Replacements in a nanobody against RpoE

The target is the ECF RNA polymerase sigma factor RpoE from Blautia: MRINEDNFVEQLKFRNEKALEYVIDNYGRIVKSVIKKHLFSLEYYQEECINDVFLAVWENINSYRAEKSSFTNWIAGISRYKAIDYKRKYLNREQAENLDDVVAGEEDREQLKLIEKELSEEMEEMLSCLNPEDRELFMKLYVDEMEPEEVSRQTGIKKDVIYNRVSRGKRKIRKLFSGQKGENSYEQ

The starting nanobody, numbered sequentially like the target, is: DVQLVESGGGLVQAGGSLGLSCAASGTISKYNIMGWYRQAPGKQREMVATSTISGSTDYADSAKGRFTISRDNAKNTVYLQMNSLKPEDTAVYYCNYEQFENVFFSIDYWGQGTQVTVSS

A model of the two together, with the target as the first chain:
């Protein structure tokens, strides 16, 4: 079966591996652009992170809603979150400054900024399931990319409580927005 | 790796009490959450109570007022005191240790589970 822009999402849902090849071939540049921007100082981990993005697409395609977001924006969002998670796991505290200086093309940089704006709006929708205090906590950590120690100092919330609230909030978001239900790490 | 050793559990009459204990050993993270989950026959595993290192606690609605979680950080041990037990509390109770590498990444470790049976 020929995979094209009109059918690749449906074919991913049917577990057709040729549809994943289509995603890699046609959306790989955006994924690489996001990953290289955020992980430019962690070059060794870029390929692993890129692979994790495609795996996440494969595993989570049933959560994609074309009426809410273009596939370009959706995969770029996954890429951003994967890159942020990698950066926090491996970078140790030193943030790369001025990531815009390492982005190659001006057209790619402008497209990325527009995607990040739309992603911020989609993030706010997902966070609406959280109470206002937890939503603000997620905004500080994920959108503003603040370190947990600085968030703790600003809010007066102890760091281990921040860790707990983020963990529970992520599970609530995942339960409501990423799976059809019953997708829960506690059951495995 | 983290190993969990659970103790307690058993058969008790409705209205009675039981204490559960769970000790964690191995590579203990600076930030972790310990707690108790339970799974009744034909139901999904659910949170009962959790405690952070600083002593902040969360309880399921079904446990509030009857169950008390406490924690001994020197021993890396969490306790669940269960009072006023009801037949619907019958389940396998699992110790959970959530180990954080950072605020976005954690790994769950689970105990083997201990049966709690509340007879009418």

Every structure and binding outcome here is computed, and none is measured.

Round 1. Would you expect S54→V and F105→L to help this binder engage the target?

Result: No, predicted engagement falls sharply, with no reliable pose. In CDR2, S54 hydrogen-bonds to target D160, which valine's side chain cannot do. In CDR3, F105 rests against target K89. Either replacement could be responsible.

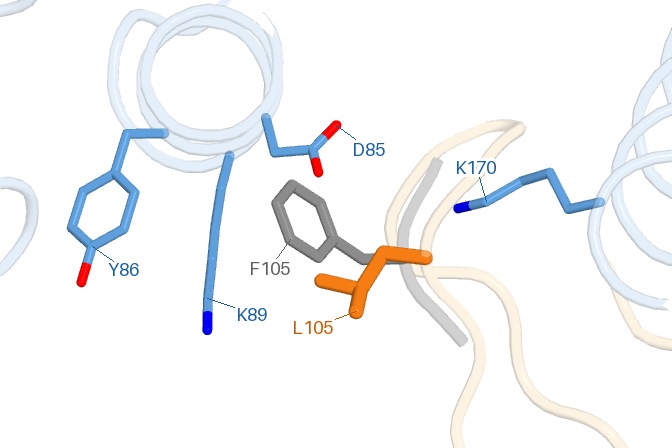
F105→L on the earlier pose near target K89 and K170, with old side chains gray, new ones orange and target residues blue. Only one of the repeated predictions is pictured each time, with dashes for its possible hydrogen bonds; only those that persist from model to model count as bonds in the text.

Round 2. Suppose someone swaps in F100→Y and F104→W. Is that an upgrade for binding?

Result: No, a large predicted downgrade, without a dependable pose. In CDR3, F100 lies against target Y163 and S167, and F104 against target L141 and Y142. Larger, more polar rings may fit poorly.

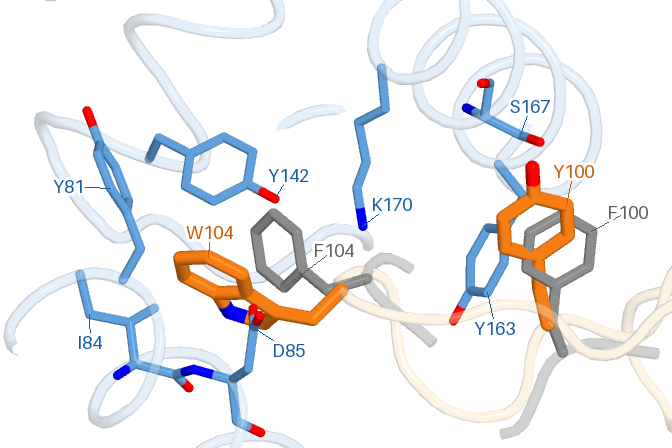
F100→Y and F104→W on the earlier pose, near target Y142, Y163 and S167.

Round 3. Do Y31→F and D58→P compromise binding?

Result: Yes, severely in the prediction, and the pose is uncertain. Y31 in CDR1 hydrogen-bonds to target K159, while D58 in CDR2 bonds to target N164 and pairs with R168. Both replacements remove polar groups, and proline may also distort the backbone.

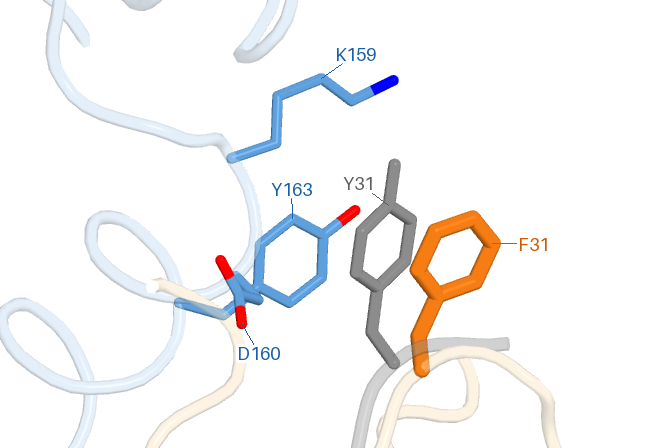
Y31→F on the earlier pose, near target K159, D160 and Y163.

Round 4. Should the S56→E, Q99→Y variant bind worse than the incumbent, still the starting design?

Result: No, it is predicted to bind better and becomes the incumbent. In CDR2, S56 only grazes target V161. As the pose shifts, the longer, acidic E56 packs there and forms a salt bridge with target R165, a plausible source of the gain. Neither residue at CDR3 position 99 makes steady contact.

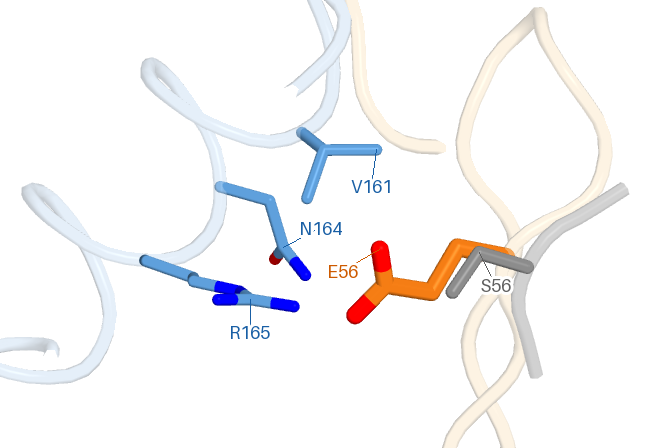
S56→E beside target V161, N164 and R165.

Round 5. Would you expect N102→K and F104→L to help engagement?

Result: No, they are predicted to hinder it. Binder position 102 makes only glancing contact before and after. L104 keeps target L141 and Y142 but loses the backbone hydrogen bond to K170. The shifted pose also costs binder Y31 and I53 contacts with target D160.

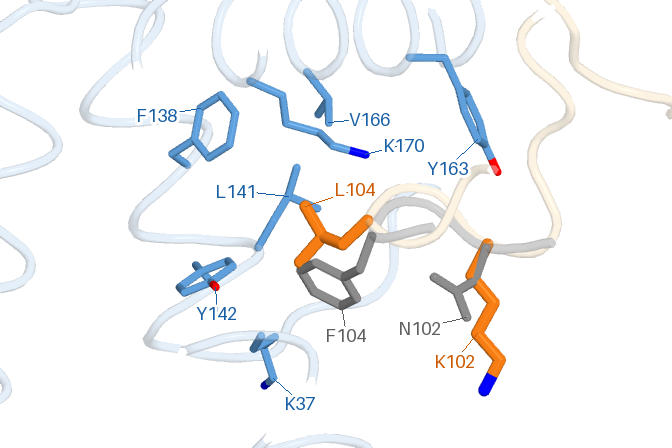
N102→K and F104→L near target L141, Y142, Y163 and K170.

Round 6. Suppose T52→S and D108→L go in. Is that an upgrade?

Result: No, a predicted downgrade. In CDR2, S52 still touches target N164 but loses threonine's packing and hydrogen bond with target D160. In CDR3, neutral L108 gives up a salt bridge to target R171, and binder E98 loses its own as the pose moves.

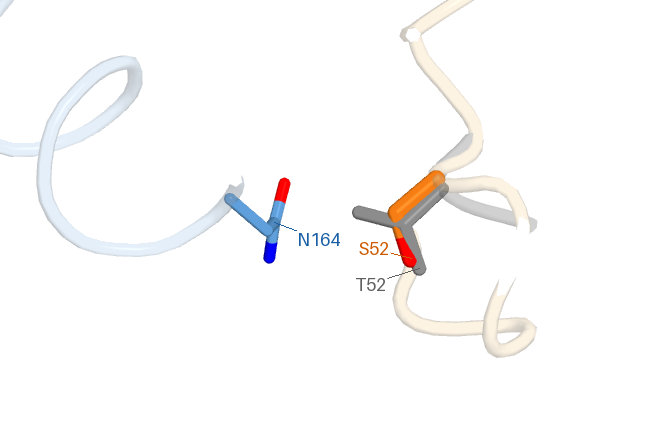
T52→S beside target N164, with the old binder laid onto the new pose.

Round 7. Do I33→T, E98→G, S106→G and D108→Y compromise binding?

Result: Yes, predicted binding suffers greatly, and no trustworthy pose emerges. I33 in CDR1 packs against target N164. Both CDR3 acids that pair with target R171 disappear, and two glycines may loosen the loop.

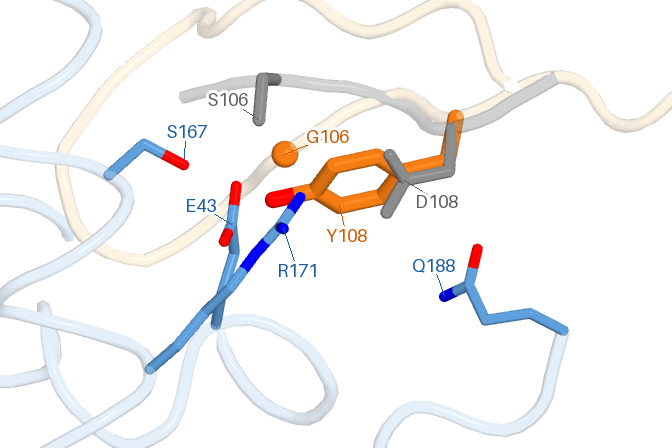
D108→Y and S106→G on the earlier pose, near target S167 and R171.

Round 8. Should the K30→E, E101→F, F104→L, D108→L variant bind worse than the incumbent?

Result: No, it is expected to bind better, and all four replacements carry forward. In CDR1, E30 makes no steady contact but removes a positive charge near target K159. In CDR3, E101 hardly reaches the target, whereas F101 lies along a target helix at E17, L20, E21 and I24, probably burying hydrophobic surface.

In the shifted pose, L104 touches target E47 and Y142, its backbone bonds to target N51 and K170, and L108 meets target Y186. Both leucines appear in earlier losing variants, so their value may depend on the accompanying replacements.

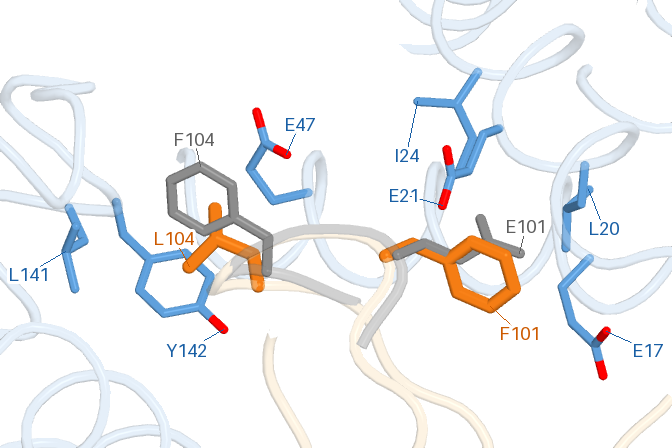
E101→F and F104→L near target L20, I24, E47 and Y142, with the old binder laid onto the new pose.

Round 9. Would you expect Y99→F and N102→L to help engagement?

Result: No, modelled engagement drops steeply, leaving no credible pose. Binder Y99 now packs against target E17 and hydrogen-bonds to E21, so its hydroxyl may matter. Binder N102 only brushes the target.

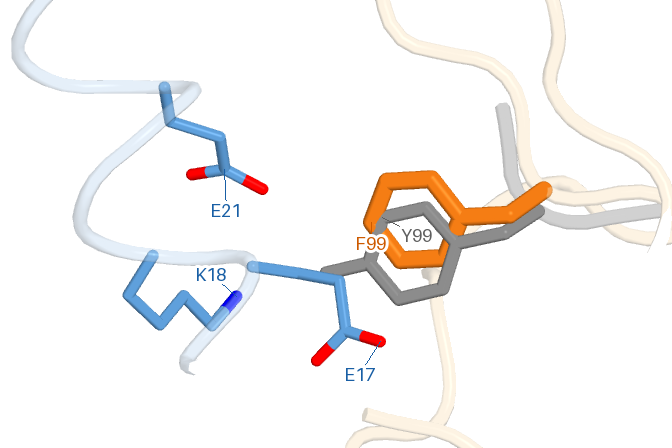
Y99→F on the earlier pose, near target E17, K18 and E21.

Round 10. Suppose D58→E and E98→K are swapped in. Is that an upgrade?

Result: No, a large predicted downgrade. E58 keeps its charge yet loses the salt bridge to target R168, suggesting that length matters. K98 still bonds to target S167 but brings a positive charge near target R171, probably causing repulsion.

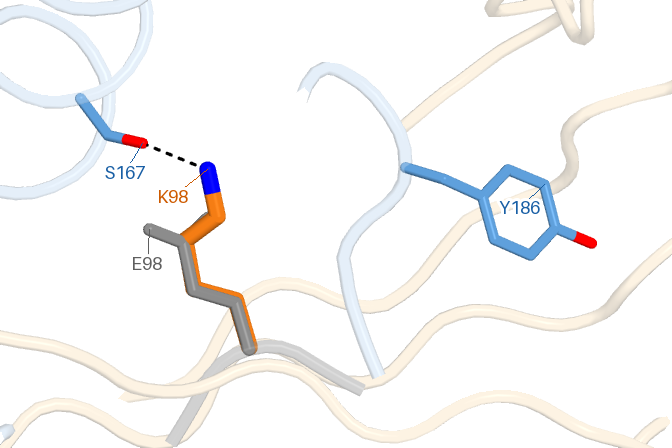
E98→K near target S167 and Y186.

Round 11. Do T27→D and E98→T compromise binding?

Result: Yes, heavily in the model, which finds no reliable pose. T27 in CDR1 hydrogen-bonds to target E17, which could repel an aspartate. T98 may be too short to reach target S167.

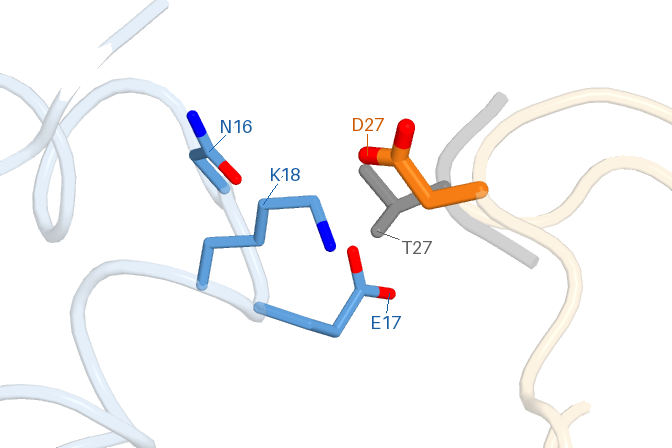
T27→D beside target N16, E17 and K18.

Round 12. Should the E98→I, F101→M, V103→S, Y109→F variant bind worse than the incumbent?

Result: Yes, far worse by prediction, with an uncertain pose. In CDR3, V103 sits against target L141, P148 and Y163, a nonpolar patch that likely suits serine poorly. The F101 ring also goes, as do the groups likely bonding E98 to target S167 and Y109 to target E17.

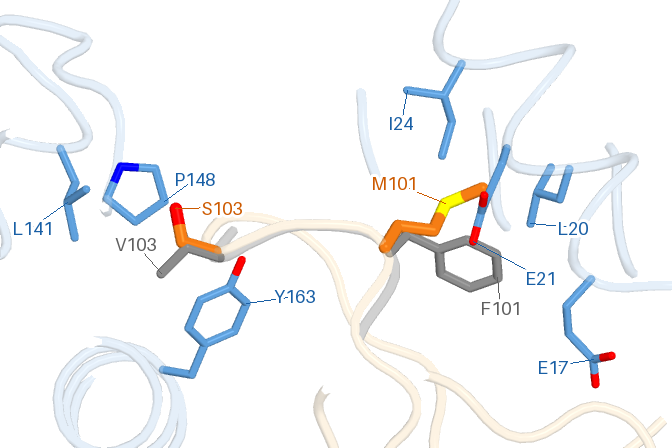
F101→M and V103→S on the earlier pose, near target L20, I24, L141 and P148.

Round 13. Would you expect Y31→F and E98→Q to help engagement?

Result: No, they are predicted to hinder it greatly, and the pose is unresolved. Though shapes change little, binder Y31 loses the hydroxyl that likely bonds to target K159, and binder E98, beside target S167, loses its charge.

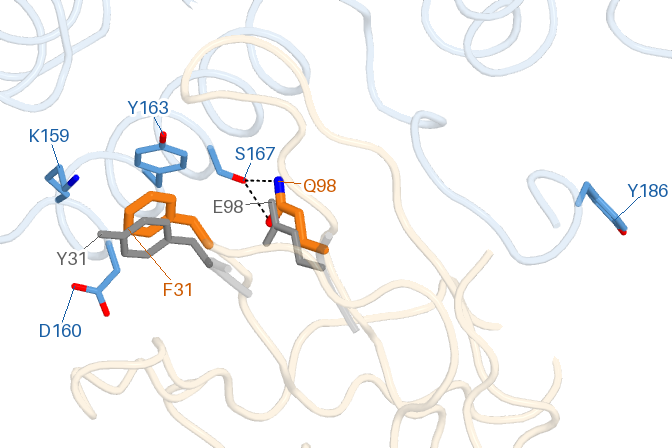
Y31→F and E98→Q near target K159, Y163 and S167.

Round 14. Suppose someone tries I53→R and N102→K. Is that an upgrade?

Result: Yes, a predicted upgrade, and the new incumbent. CDR2 position 53 only skims target D160 either way. K102 trades asparagine's glancing contacts for a salt bridge with target E47 and a hydrogen bond to N51. Lysine makes neither in round 5, so it probably needs the pose reached in round 8.

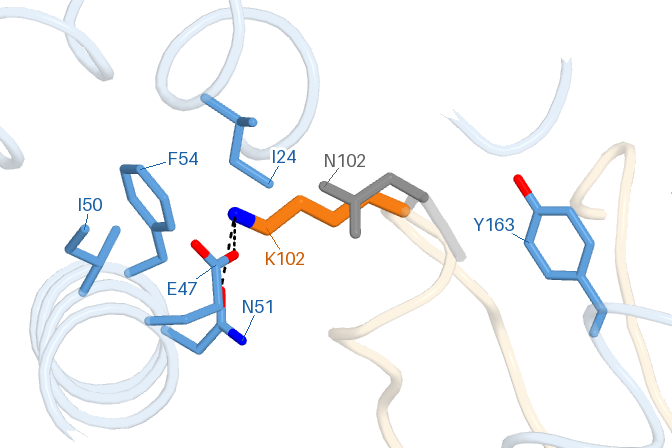
N102→K among target I24, E47, N51 and F54.

Round 15. Do Y31→Q, S54→R, L108→H and Y109→N compromise binding?

Result: Yes, predicted binding is badly compromised, with no dependable pose. Binder Y31 and S54 hold target K159 and D160, L108 runs along target Y186 to Q188, and Y109 bonds to target E17. Lost packing or crowding by arginine could each contribute.

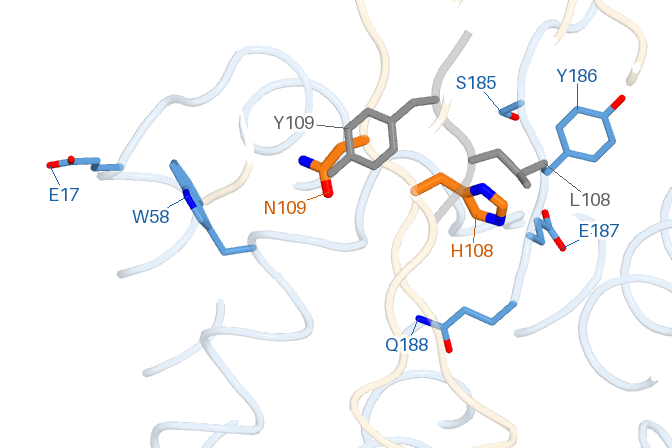
L108→H and Y109→N near target E17, Y186, E187 and Q188.

Round 16. Should the F101→L, K102→N variant bind worse than the incumbent?

Result: Yes, it is expected to bind worse. The smaller L101 keeps target L20, E21 and I24 but loses E17. N102 forfeits the bonds to target E47 and N51, consistent with lysine helping there.

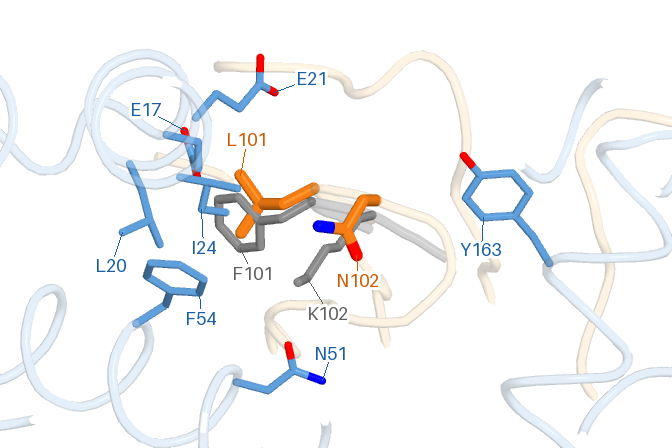
F101→L and K102→N near target E17, L20, I24 and N51.

Round 17. Would you expect F101→H and S106→N to help engagement?

Result: No, computed engagement is much poorer, without a convincing pose. Polar histidine may suit target L20 and I24 badly. Binder S106 scarcely touches target S185 and Y186, so its contacts explain little.

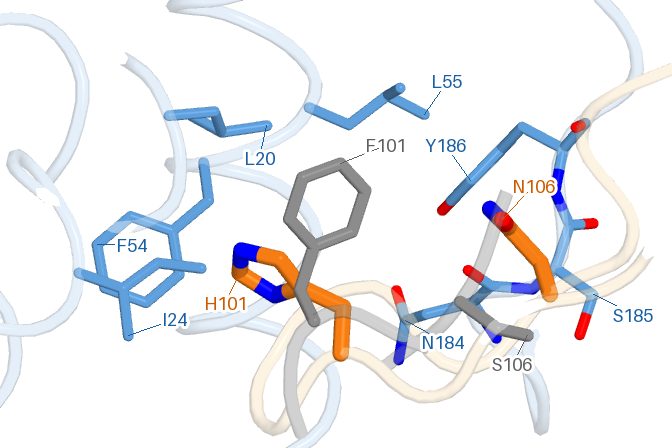
F101→H and S106→N on the earlier pose, near target L20, I24 and Y186.

The best design comes from round 14 and carries K30→E, I53→R, S56→E, Q99→Y, E101→F, N102→K, F104→L and D108→L. It is predicted to bind far better than the start, with a confidently modelled interface.

Its sequence is: DVQLVESGGGLVQAGGSLGLSCAASGTISEYNIMGWYRQAPGKQREMVATSTRSGETDYADSAKGRFTISRDNAKNTVYLQMNSLKPEDTAVYYCNYEYFFKVLFSILYWGQGTQVTVSS

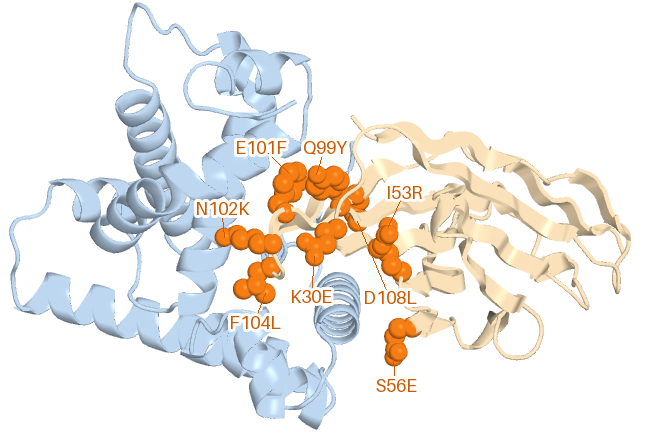
The final complex, with the target pale blue, the binder pale orange and changed side chains as orange spheres.

The predictions favor a hydrophobic CDR3, although no replacement is tested alone. Binder F101 covers target L20 and I24, F105 lies against target F54 and L55, and F100, V103 and L104 meet the target patch around L141, Y142 and Y163. Binder L108 packs against target Y186 and pairs with that strand's backbone.

They also favor matched polar partners: binder K102 for target E47, D58 for target R168, E98 for target S167, and T52 and S54 for target D160. Binder Y31 serves target K159, while T27, Y99 and Y109 serve target E17 and E21.

The modelled losses suggest avoiding removal of these hydroxyls, smaller or polar side chains at binder positions 101 and 103, and like charges near target E17 or R171. Every variant replacing binder Y31, S54, D58 or E98 is predicted to bind far worse.